The starting design was an antibody Fv directed at an OmpR/PhoB-type domain-containing protein from Paraburkholderia acidicola. It sat against a largely helical face of the target and its adjoining loops, with the second light-chain CDR making most of the contacts.

Target: MRLVHDEAGSGSQHEQHVVSTRRAFGEIEFDPTNRSVLRNGVAVRLTRRQFNLAFLLFLHLGGPVSRTMIRDVVWPETFNTQSRTVDTHVCLVRAKLDLYPDSGFRLMSLYGYGYRLERVDEDHA

Starting design: VH: EVQLVESGGGLVQPGGSLRLSCAASGFSITDGEIHWVRQAPGKGLEWVGLIYPSKGKTIYDPKFQDRATISADNSKNTAYLQMNSLRAEDTAVYYCARGFSMTIIYWGQGTLVTVSS VL: DIQMTQSPSSLSASVGDRVTITCRASRDISGHLNWYQQKPGKAPKVLIYYLYYSLEGVPSRFSGSGSGTDYTLTISSLQPEDFATYYCLQNYSKPVTFGQGTKVEIK

The two are predicted to dock like this:
């Protein structure tokens, strides 16, 4: 299972710098070092929790992420009553990053389990 | 505030046994896992094992499995490490730590066990 | 068991330097890599968990990267409080195992 693609497709000055932590998923690019995200080159303002949740979902693109894993990764210091908080944050991330089929992604609820982010690619045509 | 406080360290004789306590506050130990990690003076970190207190399941590094026992008392929000057949190389600071999904997040401050020769 | 080998074992650096520490697993750990900082006489603390994540309060100069068997902790601009020993931990398979540590010292 590949967690991250190492292909550095940004930046034209590749010989001067060796390592980039940025991660691109089509039109969406995460920078975990600066905790920023771009959609089609435009910054999307996320809270720290929203960023961590969004990035977790994209790192598992195509695979399921349980509510327990979301809670543990995003709220490692928080206890109890997190199901509603998780669901609210998922809704905010979906809206802010425009994660709908018309925009190339489907963020699905997996009843009784968690969530799955899928790419809705036009390659099927 | 998440806190873990280890106790029960001190001087023990070779061949002896000890029982360390890890008192947790600010969270329920049944919410995840409690790990034990040790560090000999001047040396690196060495994982001993863990318990999932909600189900009582334990997992050990094989090198400790025949002489270490990890347990928990959920009513006291406390985990324990019992170690038997102590030797000089068991001299170390012993840490307990809170984790999730095998990921260690919060550490206690440790308790020193000295096995005198 | 998965063996974790850190390099270098120690390094000397100046404040402001970019520092990289590597951790190599004996087999693929699929990003299940964590980093800890330990100052003398203190307990370790988590810097990076699940390769990329950190708790509130951890400075942004710390970042994790890597895949497969090769992982890197980067300190983009070393600060005086960063002189410490750093450990990686794999949590892909049981038993979880630490690297041997990398001591970062003032030059």
């Amino acid at each position: 299972m590949r967690l991250v693609h190492d292909e550095a497709g940004s930046g034209s000055q590749h010989e001067q710098h060796v390592v980039s932590t940025r991660r691109a998923f089509g039109e969406i690019e995460f920078d975990p070092t600066n905790r920023s995200v771009l959609r089609n080159g435009v910054a999307v303002r996320l809270t720290r929790r929203q960023f961590n949740l969004a990035f977790l979902l994209f790192l598992h693109l195509g695979g399921p992420v349980s509510r327990t894993m979301i809670r543990d990764v995003v709220w490692p210091e928080t206890f109890n009553t997190q199901s509603r908080t998780v669901d609210t944050h998922v809704c905010l991330v979906r809206a802010k990053l425009d994660l709908y089929p018309d925009s190339g992604f489907r963020l699905m609820s997996l009843y009784g389990y968690g969530y799955r982010l899928e790419r809705v690619d036009e390659d099927h045509a | 505030e998440v806190q873990l406080v280890e106790s029960g360290g001190g001087l023990v004789q070779p061949g002896g046994s000890l029982r360390l306590s890890c008192a947790a506050s600010g969270f329920s130990i049944t919410d995840g896992e409690i790990h034990w990690v040790r560090q000999a003076p001047g040396k690196g970190l060495e994982w001993v094992g863990l318990i999932y207190p909600s189900k009582g399941k334990t997992i050990y590094d094989p090198k400790f499995q025949d002489r270490a026992t990890i347990s928990a008392d959920n009513s006291k929000n406390t985990a324990y490490l019992q170690m038997n057949s102590l030797r000089a190389e068991d001299t170390a600071v012993y840490y307990c730590a809170r984790g999730f999904s095998m990921t260690i997040i919060y550490w206690g401050q440790g308790t020193l066990v000295t096995v005198s020769s | 068991d998965i063996q974790m080998t850190q390099s270098p074992s120690s390094l000397s650096a100046s404040v402001g330097d970019r520092v990289t520490i590597t951790c190599r697993a004996s087999r693929d750990i699929s990003g299940h890599l964590n980093w800890y900082q330990q100052k003398p006489g203190k307990a370790p603390k988590v810097l990076i968990y699940y390769l990329y994540y950190s708790l509130e309060g951890v400075p942004s100069r710390f970042s994790g990267s890597g895949s497969g068997t090769d992982y890197t902790l980067t300190i983009s601009s070393l600060q005086p409080e960063d002189f410490a020993t750093y450990y990686c931990l794999q949590n892909y398979s049981k038993p979880v195992t630490f690297g041997q540590g990398t001591k970062v010292e003032i030059k």

All structures and binding outcomes here were computed, not measured. Binder residues are marked HC (heavy chain) or LC (light chain), unmarked residues are the target's, and numbering is sequential along each chain.

LC Tyr49, Tyr50, Tyr52 and Tyr53 lay across a patch that included Phe55, Leu56, Leu59, Met69 and Val73. LC Ser54 and Leu55 hydrogen-bonded to Arg48, while HC CDR3 reached Asp72 and the loop containing Pro76 and Phe79. Each trial was compared with the best design so far, called the parent.

## Trial 1: LC S54V

LC Ser54, in CDR2, hydrogen-bonded to Arg35 and Arg48. With valine there, the modelled interaction got much weaker, and no reliable pose emerged. Losing the hydroxyl and adding a branched side chain may have disturbed this polar site.

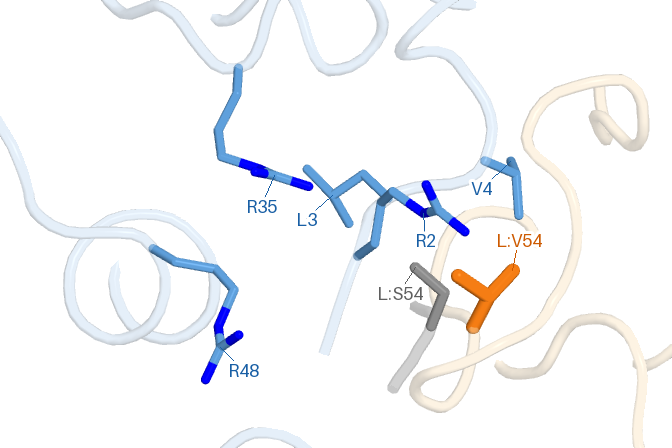
LC S54V near Arg35 and Arg48, with the old side chain gray, the new one orange and target residues blue. Dashes in these pictures mark polar contacts in a single prediction; only those that persist from model to model count as bonds in the text.

## Trial 2: LC G31L

LC Gly31, in CDR1, only grazed Leu3. Leucine improved predicted binding, and this variant became the parent. The new side chain made no lasting target contact, although LC Tyr53 gained a hydrogen bond to the Asn52 backbone. The benefit was probably indirect.

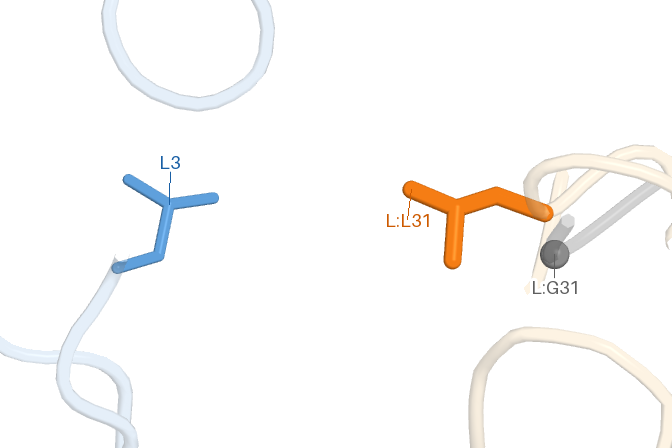
LC G31L beside Leu3.

## Trial 3: HC F100L

HC Phe100, in CDR3, rested against Asp72 and Pro76. The leucine variant was expected to be a much stronger binder and was carried forward. Leucine kept both contacts, and neighboring HC Ser101 gained packing and a backbone hydrogen bond with Asp72, although LC Tyr53 lost its packing against Leu56. Replacing the ring may have let CDR3 settle closer.

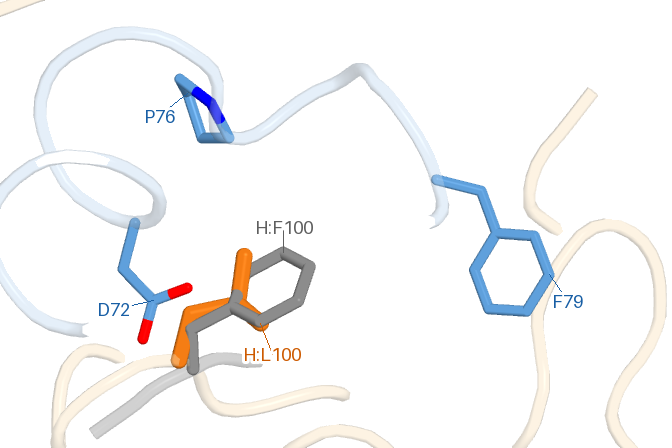
HC F100L with Asp72, Pro76 and Phe79.

## Trial 4: HC R98K, HC L100Q, LC Y53R

HC Arg98 now only brushed Pro76, and HC Leu100 met Asp72 and Pro76. LC Tyr53 lay against Asn52 and Val73 and hydrogen-bonded to the backbones of Asn52 and Leu56. Predicted binding fell sharply, leaving no dependable pose. Polar side chains may have suited the two packing sites poorly, but no substitution was tested alone.

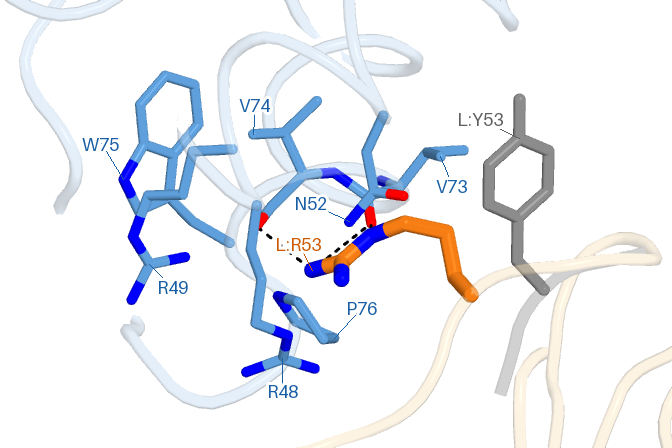
LC Y53R near Arg48, Asn52 and Val73.

## Trial 5: HC R98W

HC Arg98, at the base of CDR3, had just its marginal contact with Pro76. Tryptophan was expected to reduce affinity greatly. It reached Phe79, but the backbone bond from HC Ser101 to Asp72 disappeared, as did packing of HC Ser28 on Phe79 and LC Glu56 on Arg48. The bulky ring probably unsettled the loop.

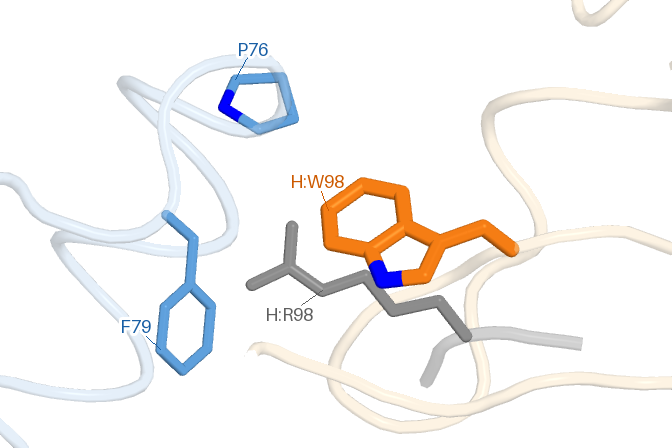
HC R98W with Pro76 and Phe79.

## Trial 6: HC S101A

HC Ser101 held Asp72 through both side-chain and backbone hydrogen bonds. Alanine made the modelled interaction far weaker, and the complex could not be placed with confidence. Because only a hydroxyl was removed, its bond to the carboxylate was probably an important anchor.

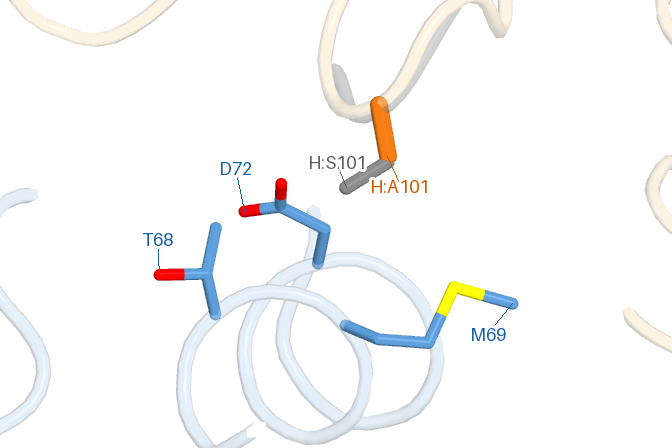
HC S101A, laid onto the parent's pose, near Thr68, Met69 and Asp72.

## Trial 7: HC E33Q, LC Y53F, LC V96L

Neither HC Glu33 in CDR1 nor LC Val96 in CDR3 consistently touched the target. LC Tyr53 contacted Asn52 and Val73 and bonded to the target backbone. Together the substitutions were expected to enhance affinity, and all three entered the parent.

LC Phe53 gave up the hydrogen bonds but packed against Asn52, Phe55, Leu56, Leu59 and Val73, and LC Glu56 gained a backbone bond to Glu77. A wholly nonpolar ring plausibly suited this hydrophobic patch. The other two residues still made no steady contact, but could have contributed indirectly.

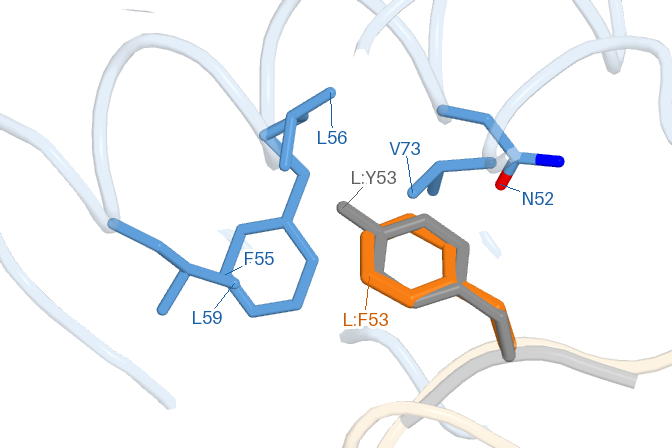
LC Y53F among Asn52, Phe55, Leu56, Leu59 and Val73.

## Trial 8: HC Y106F

HC Tyr106, at the end of CDR3, skimmed Pro76 and Glu77. Predicted binding was essentially unchanged with phenylalanine, so the parent stayed. The ring packed against both residues, but LC Leu55 and Glu56 lost their contacts with Glu77. Gains and losses may have cancelled.

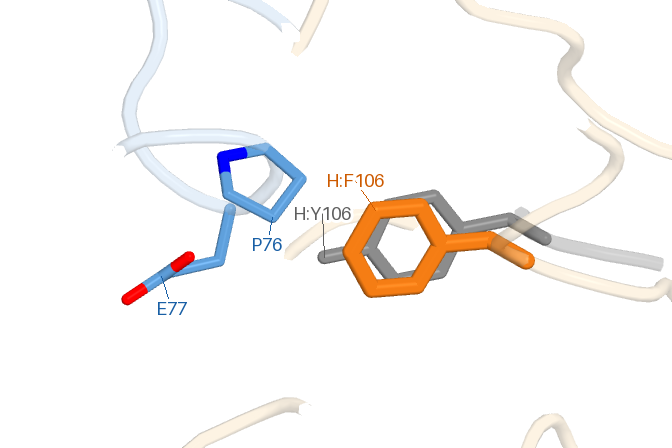
HC Y106F beside Pro76 and Glu77.

## Trial 9: HC G26R, HC L100Y, HC Y106R

HC Gly26, in CDR1, grazed Phe79, HC Leu100 packed against Asp72 and Pro76, and HC Tyr106 lay lightly on Pro76 and Glu77. The variant was expected to be a weaker binder. HC Arg106 formed a salt bridge with Glu77, HC Tyr100 kept leucine's partners, and HC Arg26 found none. However, the backbone bonds from HC Ser101 to Asp72 and LC Glu56 to Glu77 were lost. Restoring a ring at HC 100 may have undone the fit gained in trial 3.

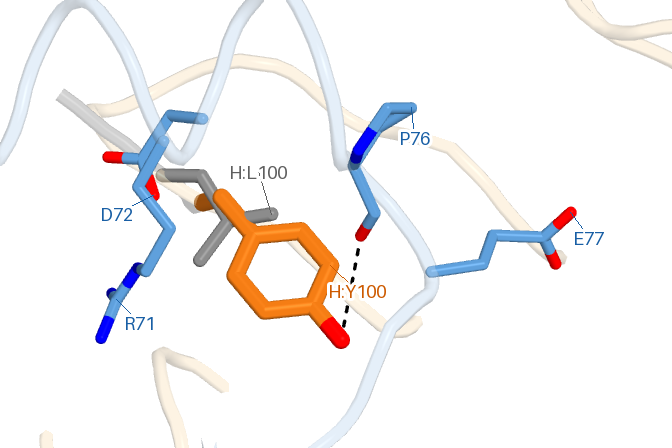
HC L100Y with Arg71, Asp72, Pro76 and Glu77.

## Trial 10: HC S101R, LC Y50W, LC L55D

HC Ser101 bonded to Asp72. LC Tyr50 contacted Leu56, His60 and Met69, hydrogen-bonding to His60, while LC Leu55 lay against Pro76 and Glu77 and bonded to Arg48 through its backbone. The modelled interaction became much weaker.

The pose shifted, with HC Arg101 leaving Asp72 for Ser66 and Met69, and LC Trp50 retaining only Met69. LC Asp55 gained a salt bridge to Arg49 but sat near the like-charged Glu77. Lost anchors and repulsion probably outweighed the new bonds.

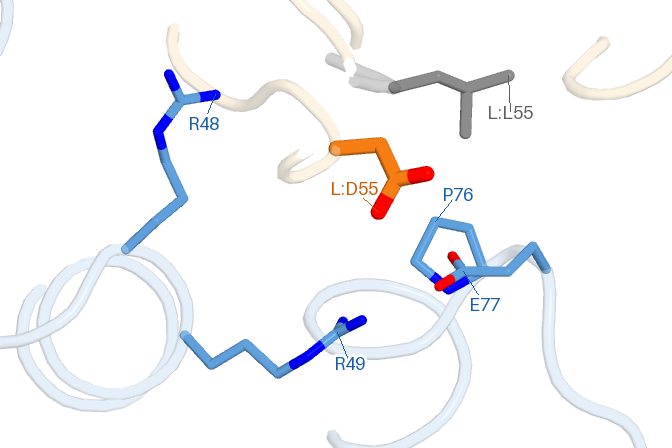
LC L55D among Arg48, Arg49, Pro76 and Glu77.

## Trial 11: HC D31T, HC L100I, LC E56L

HC Asp31 formed a salt bridge with Arg71, and HC Leu100 touched Asp72 and Pro76. LC Glu56 lay against Arg48 and made a backbone bond to Glu77, despite their matching charges. This set was expected to hurt binding badly. HC Thr31 traded the salt bridge for contact with Phe79, and LC Leu56 kept only Arg48. HC Ile100 retained its partners, yet HC Ser101 lost its backbone bond. These polar losses likely cost more than relieving the repulsion gained.

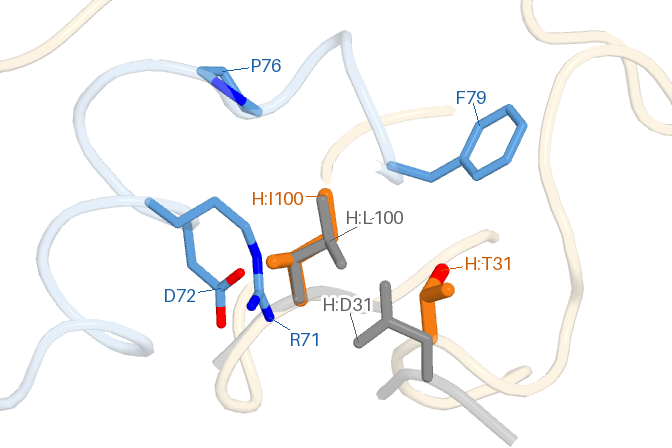
HC L100I and HC D31T with Arg71, Asp72, Pro76 and Phe79.

## Trial 12: HC F27Y, LC Y49M, LC F53L

HC Phe27 rested on Phe79, and LC Phe53 covered the hydrophobic patch. LC Tyr49, a framework residue, packed against Val73 and Pro76 and bonded to the Val73 backbone. Predicted binding was greatly reduced, with no credible pose. Removing two central rings was a plausible cause, although the individual effects could not be separated.

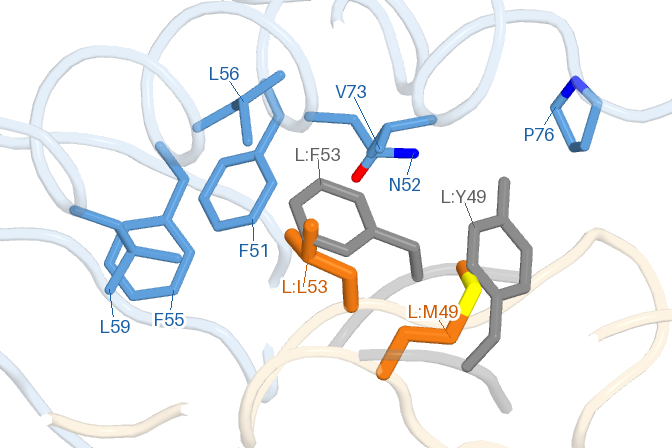
LC F53L and LC Y49M near Phe55, Leu56, Leu59, Val73 and Pro76.

## Trial 13: HC G26A, HC I105R, LC S54F

HC Gly26 and Ile105 made glancing contacts with Phe79 and Pro76, respectively, and LC Ser54 now bonded to Arg48 only through its backbone. The combination was expected to reduce affinity. Both new HC side chains stayed peripheral, while HC Met102 gained contacts with Met69 and Val73. LC Phe54 kept its backbone bond, but LC Leu55 lost its own to Arg48. As in trial 1, a larger nonpolar residue may have fitted poorly here.

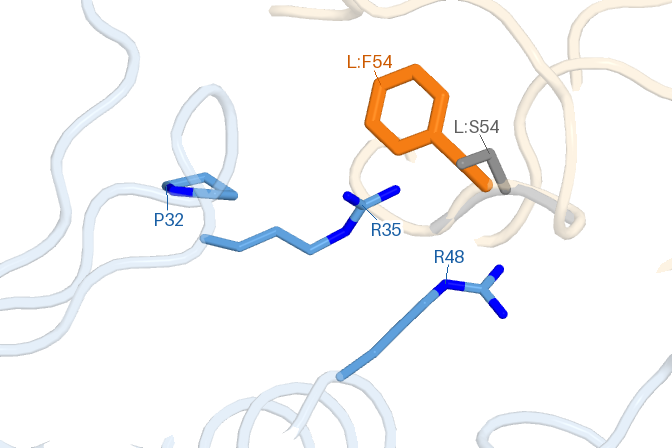
LC S54F with Pro32, Arg35 and Arg48.

## Trial 14: HC G26Y

HC Gly26 lay at the rim, just reaching Phe79. Tyrosine left the modelled interaction about the same and was not retained. It too only grazed Phe79, suggesting that this position had room for bulk but little to bind.

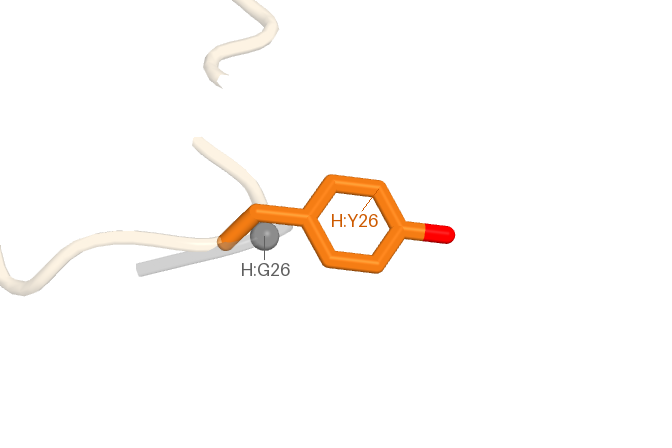
HC G26Y, with no target residue close enough to be drawn.

## Trial 15: LC Y49F, LC Y52T, LC L55Y

LC Tyr49 bonded to the Val73 backbone. LC Tyr52 bonded to Arg23 and packed against Pro32, Phe55 and Leu59, and LC Leu55 contacted Arg48, Pro76 and Glu77. The result was expected to be a far weaker binder, and its pose was uncertain. Losing a hydroxyl at LC 49 and a ring at LC 52 may have mattered, as may crowding at LC 55.

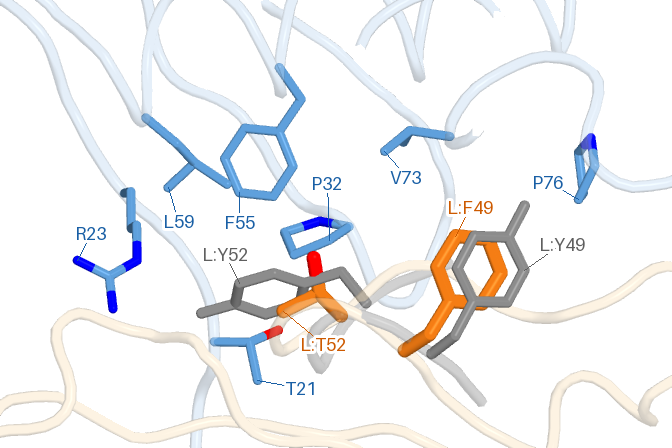
LC Y52T and LC Y49F near Arg23, Pro32, Phe55, Leu59, Val73 and Pro76.

## Trial 16: HC G26R, HC S28G, HC L100W

HC Gly26 and Ser28 both brushed Phe79, while HC Leu100 sat on Asp72 and Pro76. Predicted binding dropped steeply. HC Trp100 extended its packing to Phe79, but HC Arg26 and Gly28 made no steady contact, and LC Leu55 and Glu56 lost hold of Glu77. The large ring may have displaced this target loop, although altered CDR1 flexibility could also have contributed.

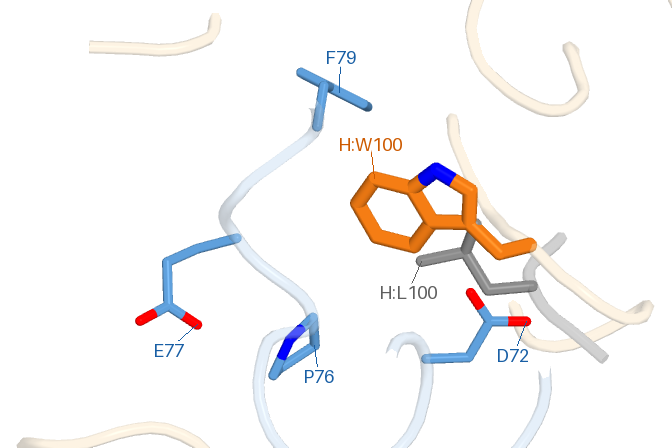
HC L100W with Asp72, Pro76, Glu77 and Phe79.

## The resulting design

The best design came from trial 7 and carried HC E33Q and F100L with LC G31L, Y53F and V96L. Its interface was modelled with confidence, and it was expected to be a much stronger binder than the starting design.

Final design: VH: EVQLVESGGGLVQPGGSLRLSCAASGFSITDGQIHWVRQAPGKGLEWVGLIYPSKGKTIYDPKFQDRATISADNSKNTAYLQMNSLRAEDTAVYYCARGLSMTIIYWGQGTLVTVSS VL: DIQMTQSPSSLSASVGDRVTITCRASRDISLHLNWYQQKPGKAPKVLIYYLYFSLEGVPSRFSGSGSGTDYTLTISSLQPEDFATYYCLQNYSKPLTFGQGTKVEIK

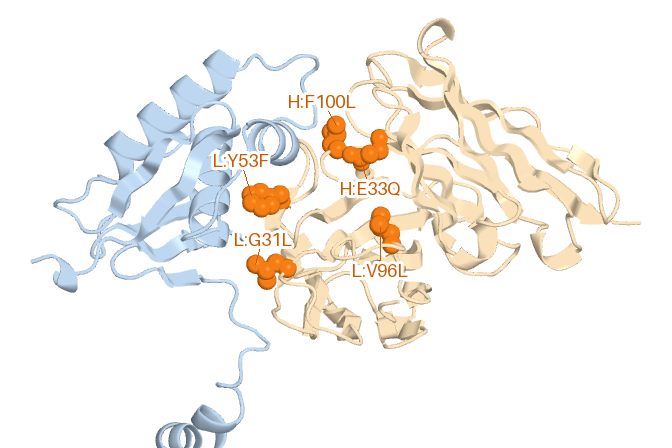
The final complex, with the target pale blue, the binder pale orange and side chains that differ from the start as orange spheres.

The predictions favored an aromatic LC surface over the target's hydrophobic patch: phenylalanine at LC 53, with tyrosines at LC 49, 50 and 52 supplying both packing and hydrogen bonds. Beside it, they favored small, polar LC Ser54 and backbone bonds from LC 54 and 55 to Arg48. On the HC, they favored leucine at 100 against Pro76, serine at 101 bonded to Asp72, and arginine over tryptophan at 98. The salt bridge from HC Asp31 to Arg71 also appeared useful, although support for it and for the LC aromatics came only from combined substitutions.

The changes to avoid, by these predictions, were rings at HC 100, loss of the HC 101 hydroxyl, larger nonpolar residues at LC 54, and possibly added negative charge near Glu77. New packing or salt bridges at the rim did not improve predicted binding when established hydrogen bonds were lost in exchange.